Mutating a minibinder against the FliS chaperone

The target is the flagellar secretion chaperone FliS from Idiomarina.

Target sequence: MNNKLKNYTRDNVRNRLEDADPYTIIQMLMQGVLENCSYAKGAIQNNNIEKKAHHIGRAQAILESLIVSLNPEAGADATDNLIGLYGYMSDRLMTASVERNVEIIDEVMGLMLQIKGAWDQIPADARQEAHEVLSKLHAEEDAAHEQEVQRIASSA

Starting binder: VNYPDNAESILIKGLVASAIQLAGVDPELVDGMSEEDKRRFLRENPKMTAKAIVFWPEKIIDFLEENGLLPILESLVFGVGDDDDDDDDDD

In silico complex, binder last:
Amino acid sequence: MNNKLKNYTRDNVRNRLEDADPYTIIQMLMQGVLENCSYAKGAIQNNNIEKKAHHIGRAQAILESLIVSLNPEAGADATDNLIGLYGYMSDRLMTASVERNVEIIDEVMGLMLQIKGAWDQIPADARQEAHEVLSKLHAEEDAAHEQEVQRIASSA
Amino acid sequence: VNYPDNAESILIKGLVASAIQLAGVDPELVDGMSEEDKRRFLRENPKMTAKAIVFWPEKIIDFLEENGLLPILESLVFGVGDDDDDDDDDD
Repeated sequence: MNNKLKNYTRDNVRNRLEDADPYTIIQMLMQGVLENCSYAKGAIQNNNIEKKAHHIGRAQAILESLIVSLNPEAGADATDNLIGLYGYMSDRLMTASVERNVEIIDEVMGLMLQIKGAWDQIPADARQEAHEVLSKLHAEEDAAHEQEVQRIASSA
Repeated sequence: VNYPDNAESILIKGLVASAIQLAGVDPELVDGMSEEDKRRFLRENPKMTAKAIVFWPEKIIDFLEENGLLPILESLVFGVGDDDDDDDDDD
């Protein structure tokens, strides 16, 4: 196959994100919560209801994506505290929007700063290992799908 | 009720719990670990820590794409996209 053809088919946003460092993806999502909270505070202070709702909604969507990343593999109570914390932050943002209360947004930003602070301190060798783990997971998923396709075809 | 002193610990606990669970260990064992033990675990076990790092974003791209929100992540990761939202204010 021509490598130029492969490059053209990999131009879409999803393919670029799949190549991105998984540590950076989470780090940037946490930053996105902070940025949208900051913009929501400004919108409240300027009485801009549309921008307030927009930025709170984006922050909540990011928090929901962080929650769903934990749910399929959740143990008994091991990640429940983190799921609960993200959910608490989302509920607080809803209250901040209804009450137009910038102090509640400051509470959520403070929590996310603590969470992101811990994420930012993950050792570099673990970050390096993440690319190898991701490649191995993708190979295992491809092999499992190939086996299931072969199993279905052989049962016909 | 105030979470600021707990939030960092909650992330660290969740990360260690995910790492040991993916390795086939009961994640409730994290409850017996001190804060320093959990942080040391992450430093001393980079391959297990890496599995947790990879596991957490696995569904995120799908979720954001399904909800039409992938441009948020694109802008955050690549620094491209709409810096200036639709805004009728002069300020």

All structures and effects on binding here are computed predictions, not measurements.

1. With tryptophan in place of the binder's Leu42 and alanine in place of Glu74, predicted affinity falls sharply. Leu42 originally grazes target Pro123, while Glu74 rests on target Val13 and forms a salt bridge with Arg16. The mutant has no reliable modelled pose, so the cause stays open.

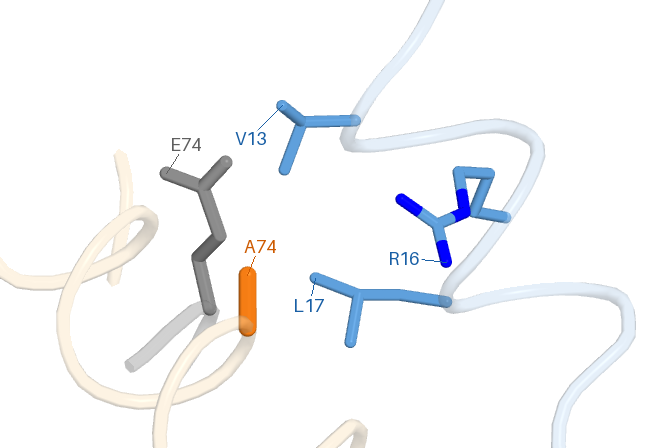
Alanine replaces binder Glu74 near target Val13, Arg16 and Leu17, with the old side chain gray, the new one orange and target residues blue. Dashes in these pictures mark polar contacts in a single prediction; a bond that most other predictions lack is treated as absent in the text.

2. Phenylalanine in place of Tyr3, with arginine in place of Leu42, comes out far behind in the prediction. The binder's Tyr3 lies against target Leu85, Tyr88 and Leu111, and phenylalanine removes only its hydroxyl. Again no dependable pose emerges. Both mutants so far alter Leu42, which makes it a suspect without proving the case.

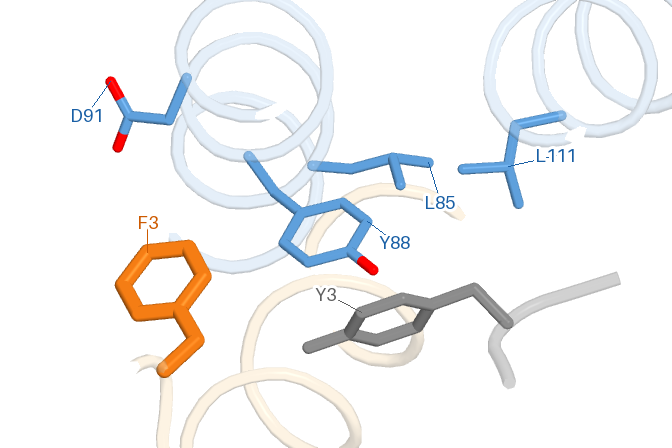
Phenylalanine replaces Tyr3, overlaid on the earlier pose near target Leu85, Tyr88 and Leu111.

3. Glutamine in place of Leu11 and arginine in place of Leu15 are expected to hurt badly. In the binder's first helix, Leu11 nestles among target Leu82, Ile115, Ala118 and Trp119, and Leu15 meets Ile122. Polar groups are probably costly to bury here, though the mutant's pose is too uncertain to show this.

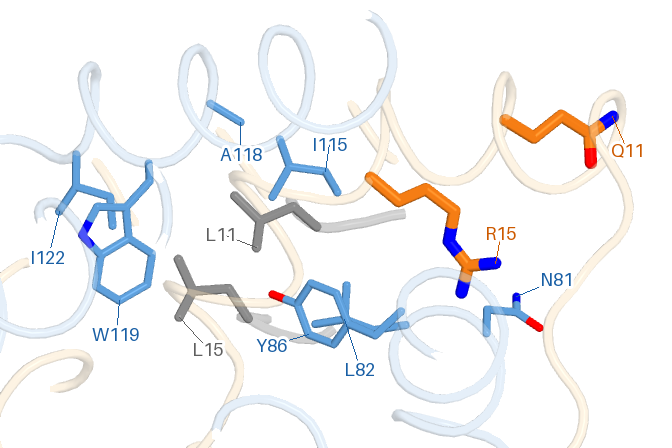
Glutamine and arginine replace Leu11 and Leu15, overlaid on the earlier pose near target Leu82, Trp119 and Ile122.

4. Predicted affinity decreases steeply with tyrosine in place of Pro46 and valine in place of Ile53. On the binder's fourth helix, Pro46 touches target Asp125 and Ala126, while Ile53 reaches Pro22, Tyr23, Ile122, Ala126 and Ala130. No trustworthy pose results; crowding by tyrosine and underfilling by valine are both plausible.

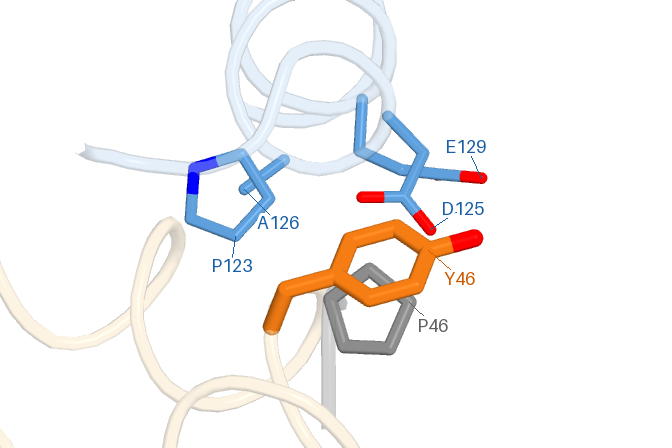
Tyrosine replaces Pro46, overlaid on the earlier pose near target Pro123, Asp125 and Ala126.

5. The mutant with valine in place of Ala17 and phenylalanine in place of Val54 scores far below the starting design in the prediction. Valine keeps the contact with target Ala78, but phenylalanine trades target Ala130 and Val133 for Leu134. The binder's Ile53 and Pro57 also lose target Pro22 and Ile26, respectively, suggesting that the ring unseats this helix.

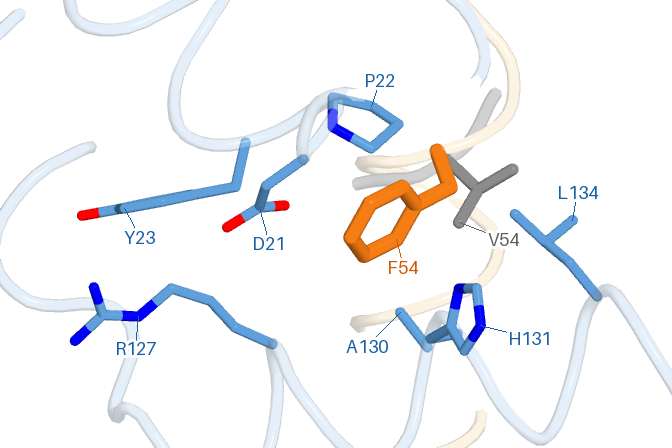
Phenylalanine replaces Val54 near target Pro22, Ala130 and Leu134.

6. Valine in place of Ile10, plus tryptophan in place of Lys51, brings a large fall in predicted affinity. Valine still meets target Asn81, Leu82 and Leu85, and tryptophan reaches target Val133 where lysine had no lasting partner. Neither explains the fall, although the binder's distant fifth helix loses contact with target Arg14, Ile25 and Met28.

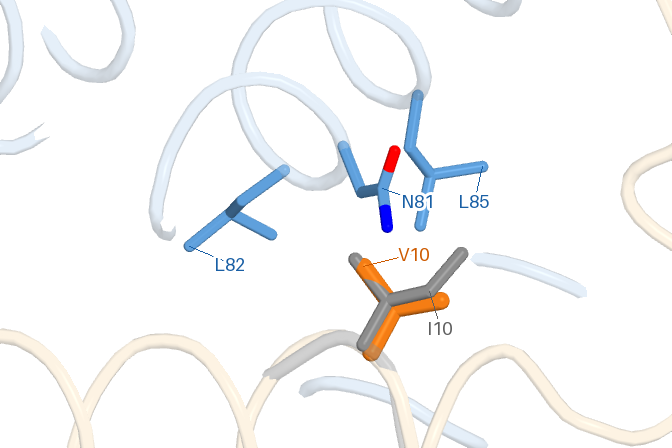
Valine replaces Ile10 beside target Asn81, Leu82 and Leu85.

7. With histidine in place of Pro4 and glycine in place of Glu8, predicted affinity rises. Histidine retains the loop's backbone hydrogen bond to target Gln114 and adds a hydrogen bond and packing with Glu107. Glycine gives up most of glutamate's contact with target Gln114 and Ala118, perhaps letting the helix settle, since binder Leu11 and Leu15 gain target Met30 and Trp119, respectively. Binder Glu74 loses its salt bridge to target Arg16, so that pairing seems dispensable. This mutant becomes the current lead.

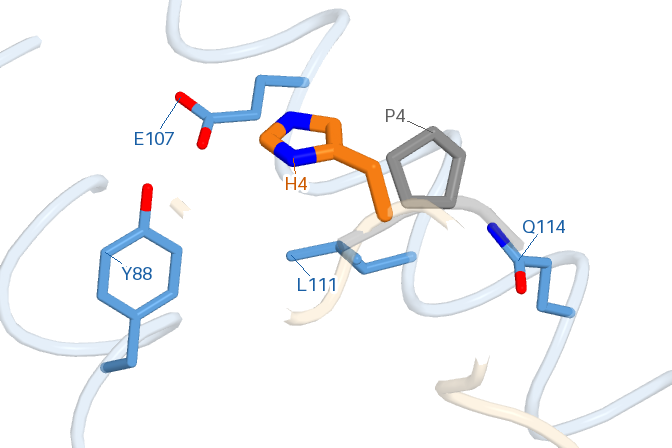
Histidine replaces Pro4 near target Glu107, Leu111 and Gln114.

8. Lysine in place of Glu28 and arginine in place of Lys59 leave predicted affinity about level. The first removes a negative charge near target Asp77, while the second loses contact with target Ser69. Relief of repulsion may offset lost packing, and neither mutation is kept.

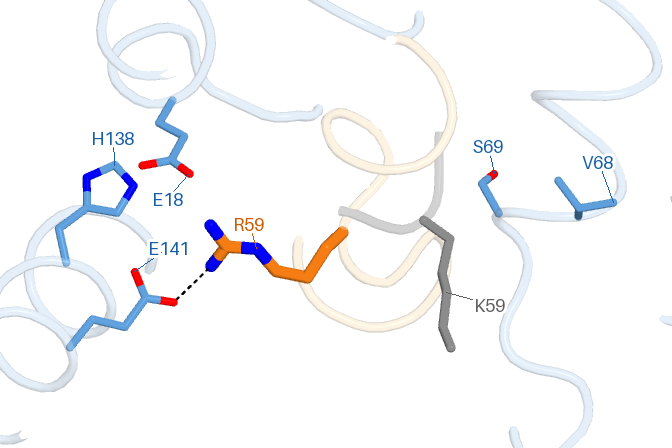
Arginine replaces Lys59 near target Val68 and Ser69.

9. Alanine in place of Val54, with leucine in place of Ile61, comes out behind the current lead in the prediction. Leucine preserves contact with target Arg14, Leu17 and Glu18. Alanine holds target Ala130 and Val133 but loses Pro22 and Leu134. Alongside the phenylalanine mutant, this suggests that binder position 54 suits a medium-sized side chain.

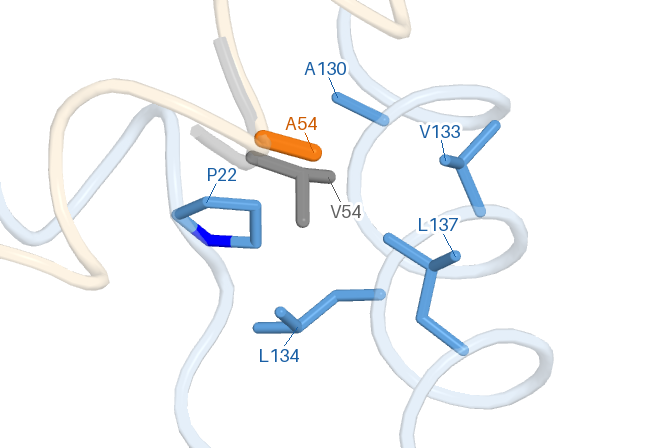
Alanine replaces Val54 near target Pro22, Val133 and Leu134.

10. Predicted affinity increases with methionine in place of Trp56 and arginine in place of Glu58. Flexible methionine keeps target Ser69 and Trp119 and exchanges Leu70 for Ile26. Arginine forms a salt bridge with target Glu141, whereas glutamate had no stable partner. Either could supply the gain, and both pass into the current lead.

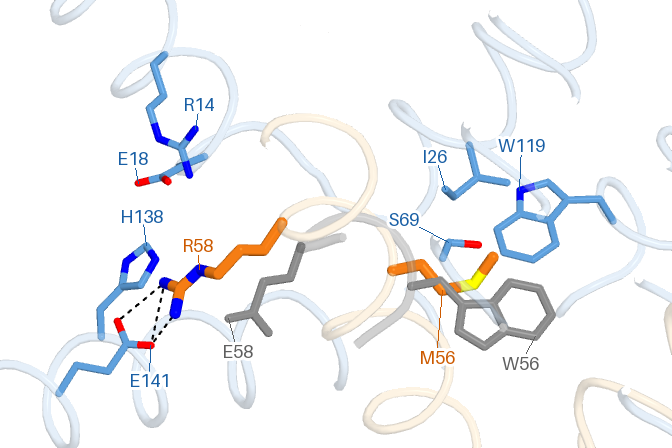
Methionine and arginine replace Trp56 and Glu58 near target Ile26, Trp119 and Glu141.

11. Lysine in place of Ala17 and tyrosine in place of Asp85 are expected to hurt. Alanine brushes target Ala78, and lysine only brushes Asp77, without a salt bridge. Tyrosine removes the binder tail's salt bridge to target Arg58 and gains nothing lasting, which is the likelier cost.

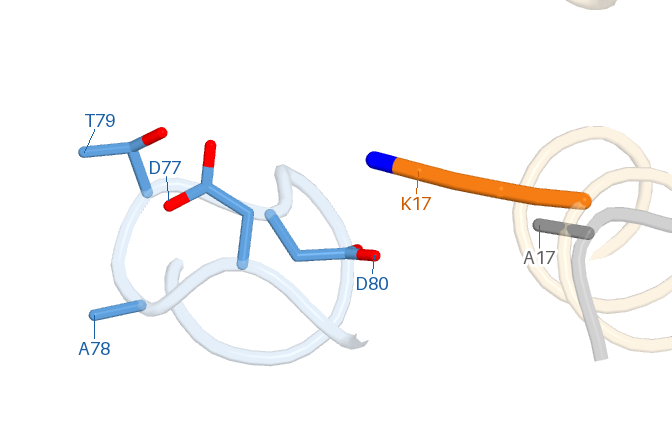
Lysine replaces Ala17 near target Asp77 and Ala78.

12. Histidine in place of the binder's Arg58, with tyrosine in place of Lys59, scores far below the current lead in the prediction. Shorter and mostly uncharged, histidine loses the salt bridge to target Glu141 and merely skims Ser69 and Asn71. Tyrosine gives up most of lysine's contact with target Val68 and Ser69. Long, positive side chains appear to suit this pair better.

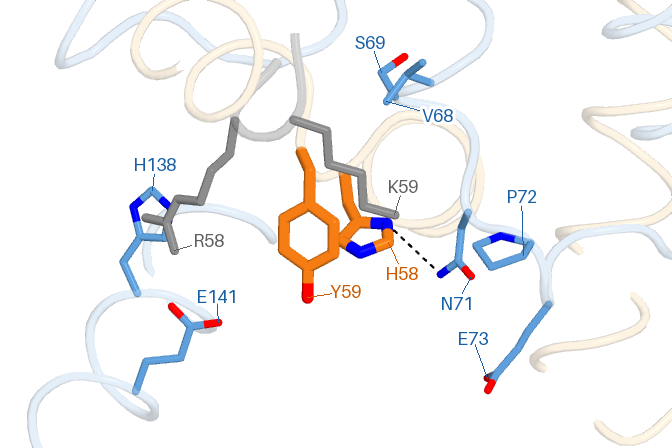
Histidine and tyrosine replace binder Arg58 and Lys59 near target Val68, Ser69 and Glu141.

13. With alanine in place of Leu69 and glutamine in place of Leu76, predicted affinity falls. Alanine loses only a marginal contact with target Ala61. Leu76, in the binder's fifth helix, sits against target Met28, Leu29 and Gly32, whereas glutamine just grazes Ala61. That nonpolar patch is probably a poor home for an amide.

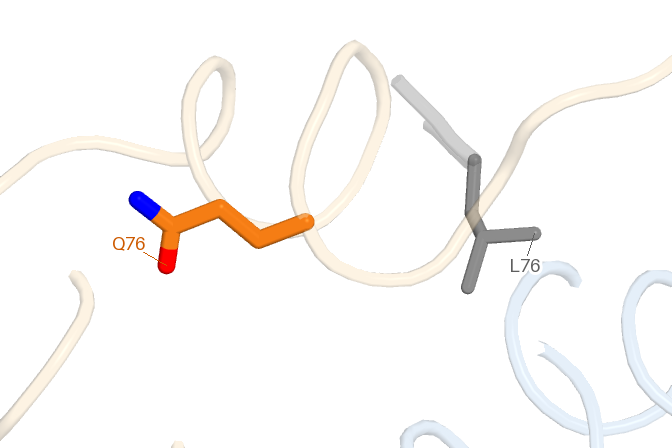
Glutamine replaces Leu76, with the old binder overlaid on the new pose and no target residue near enough to draw.

14. Leucine in place of Ser18, with lysine in place of Glu28, comes out ahead in the prediction. Leucine makes a hydrophobic contact with target Leu70, where serine had no steady partner. Lysine removes the repulsion with target Asp77, touching it and Ala78 only lightly. The same lysine gave no net gain in mutant 8, which points toward leucine without isolating it. Both join the current lead.

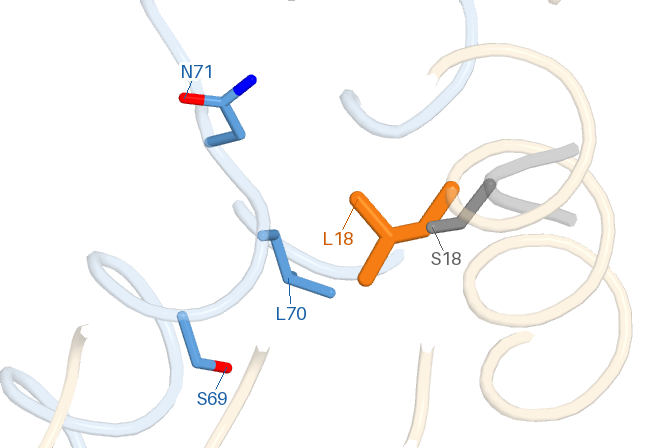
Leucine replaces Ser18 near target Ser69, Leu70 and Asn71.

15. Predicted affinity decreases greatly with phenylalanine in place of Ile60 and methionine in place of Phe63. The new ring keeps target Leu29, Ser65 and Ser69 and adds Ile25, but methionine loses target Glu64 and Ser65, retaining only Val68. Binder Met56 also loses target Ile26. Crowding at position 60 or the loss of a broad aromatic face at 63 could be responsible.

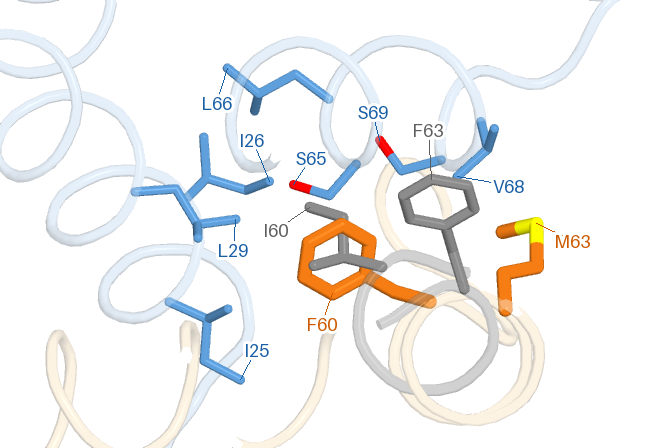
Phenylalanine and methionine replace Ile60 and Phe63 near target Ile25, Leu29, Ser65 and Val68.

16. Tryptophan in place of Asp87 and glutamate in place of Asp88 make little difference to predicted affinity. In the binder's tail, tryptophan exchanges a salt bridge with target Lys51 for packing against Glu50, Lys51 and His54, while glutamate loses touch with that lysine. The changes may cancel, and the current lead stands.

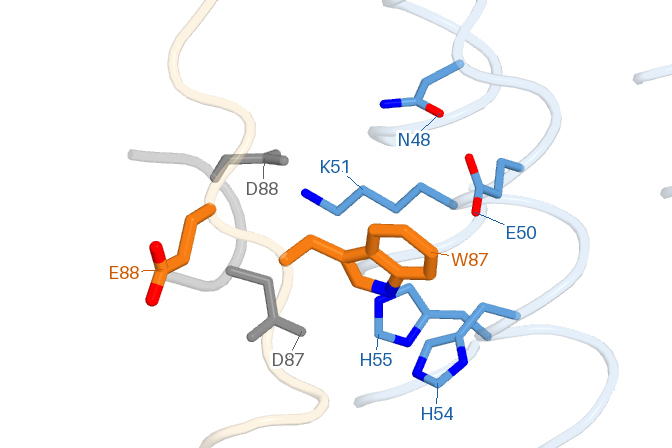
Tryptophan and glutamate replace Asp87 and Asp88 near target Glu50, Lys51 and His54.

17. Tyrosine in place of Leu73, with isoleucine in place of Leu76, scores below the current lead in the prediction. Both keep target Leu29 and gain Ile62, and tyrosine hydrogen-bonds to Ser65. However, position 73 loses target Leu17 and Ile25, and position 76 loses Met28 and Gly32. Leucine's shape seems to matter here, beyond hydrophobicity alone.

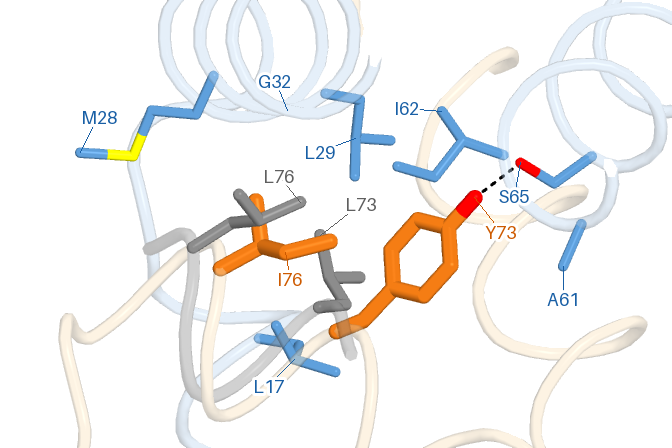
Tyrosine and isoleucine replace Leu73 and Leu76 near target Leu29, Ile62 and Ser65.

18. With tyrosine in place of Leu11 and leucine in place of Pro71, predicted affinity is essentially unchanged. Tyrosine keeps target Leu82, Ile115, Ala118 and Trp119 and adds Met30, so this pocket apparently accepts a ring. Leucine only skims target Val13, where proline had no lasting contact. Neither is kept.

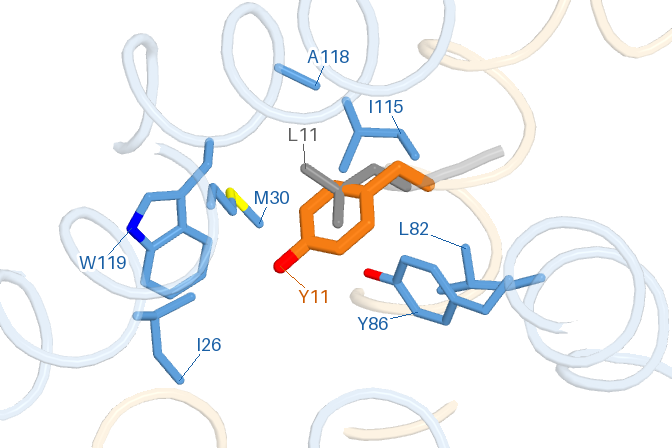
Tyrosine replaces Leu11 among target Met30, Leu82, Ile115 and Trp119.

The best design is mutant 14, which carries His4, Gly8, Leu18, Lys28, Met56 and Arg58. Its predicted affinity is far above that of the start, and its interface is modelled with confidence.

Final binder: VNYHDNAGSILIKGLVALAIQLAGVDPKLVDGMSEEDKRRFLRENPKMTAKAIVFMPRKIIDFLEENGLLPILESLVFGVGDDDDDDDDDD

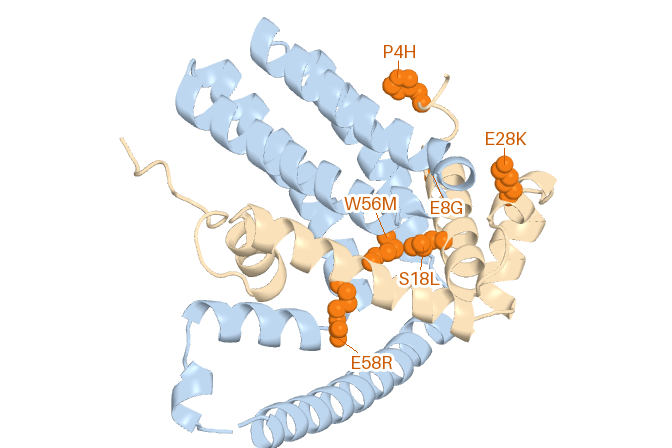
The final complex shows the target in pale blue, the binder in pale orange and the changed side chains as orange spheres.

The predictions favor well-fitted nonpolar side chains on the binder's first, fourth and fifth helices, although the paired mutations leave individual contributions uncertain. The first helix wants leucine or tyrosine at 11 beside target Trp119, and leucines at 15 and 18 against target Ile122 and Leu70. On the fourth, binder Ile53, Val54, Met56, Ile60 and Phe63 cover the target around Pro22, Ile26, Ser65 and Ala130. On the fifth, binder Leu73 and Leu76 suit the patch around target Leu29.

At the edges, the favored binder has His4 hydrogen-bonding to target Glu107 beside a small residue at 8, Arg58 paired with target Glu141, and acidic residues facing target Arg14 and Arg58. The predictions argue against strongly polar replacements for binder Leu11, Leu15 and Leu76, rings at 54, 60 and 73, and shrinking 53 or 54. They also suggest leaving binder Leu42 alone despite its modest contact.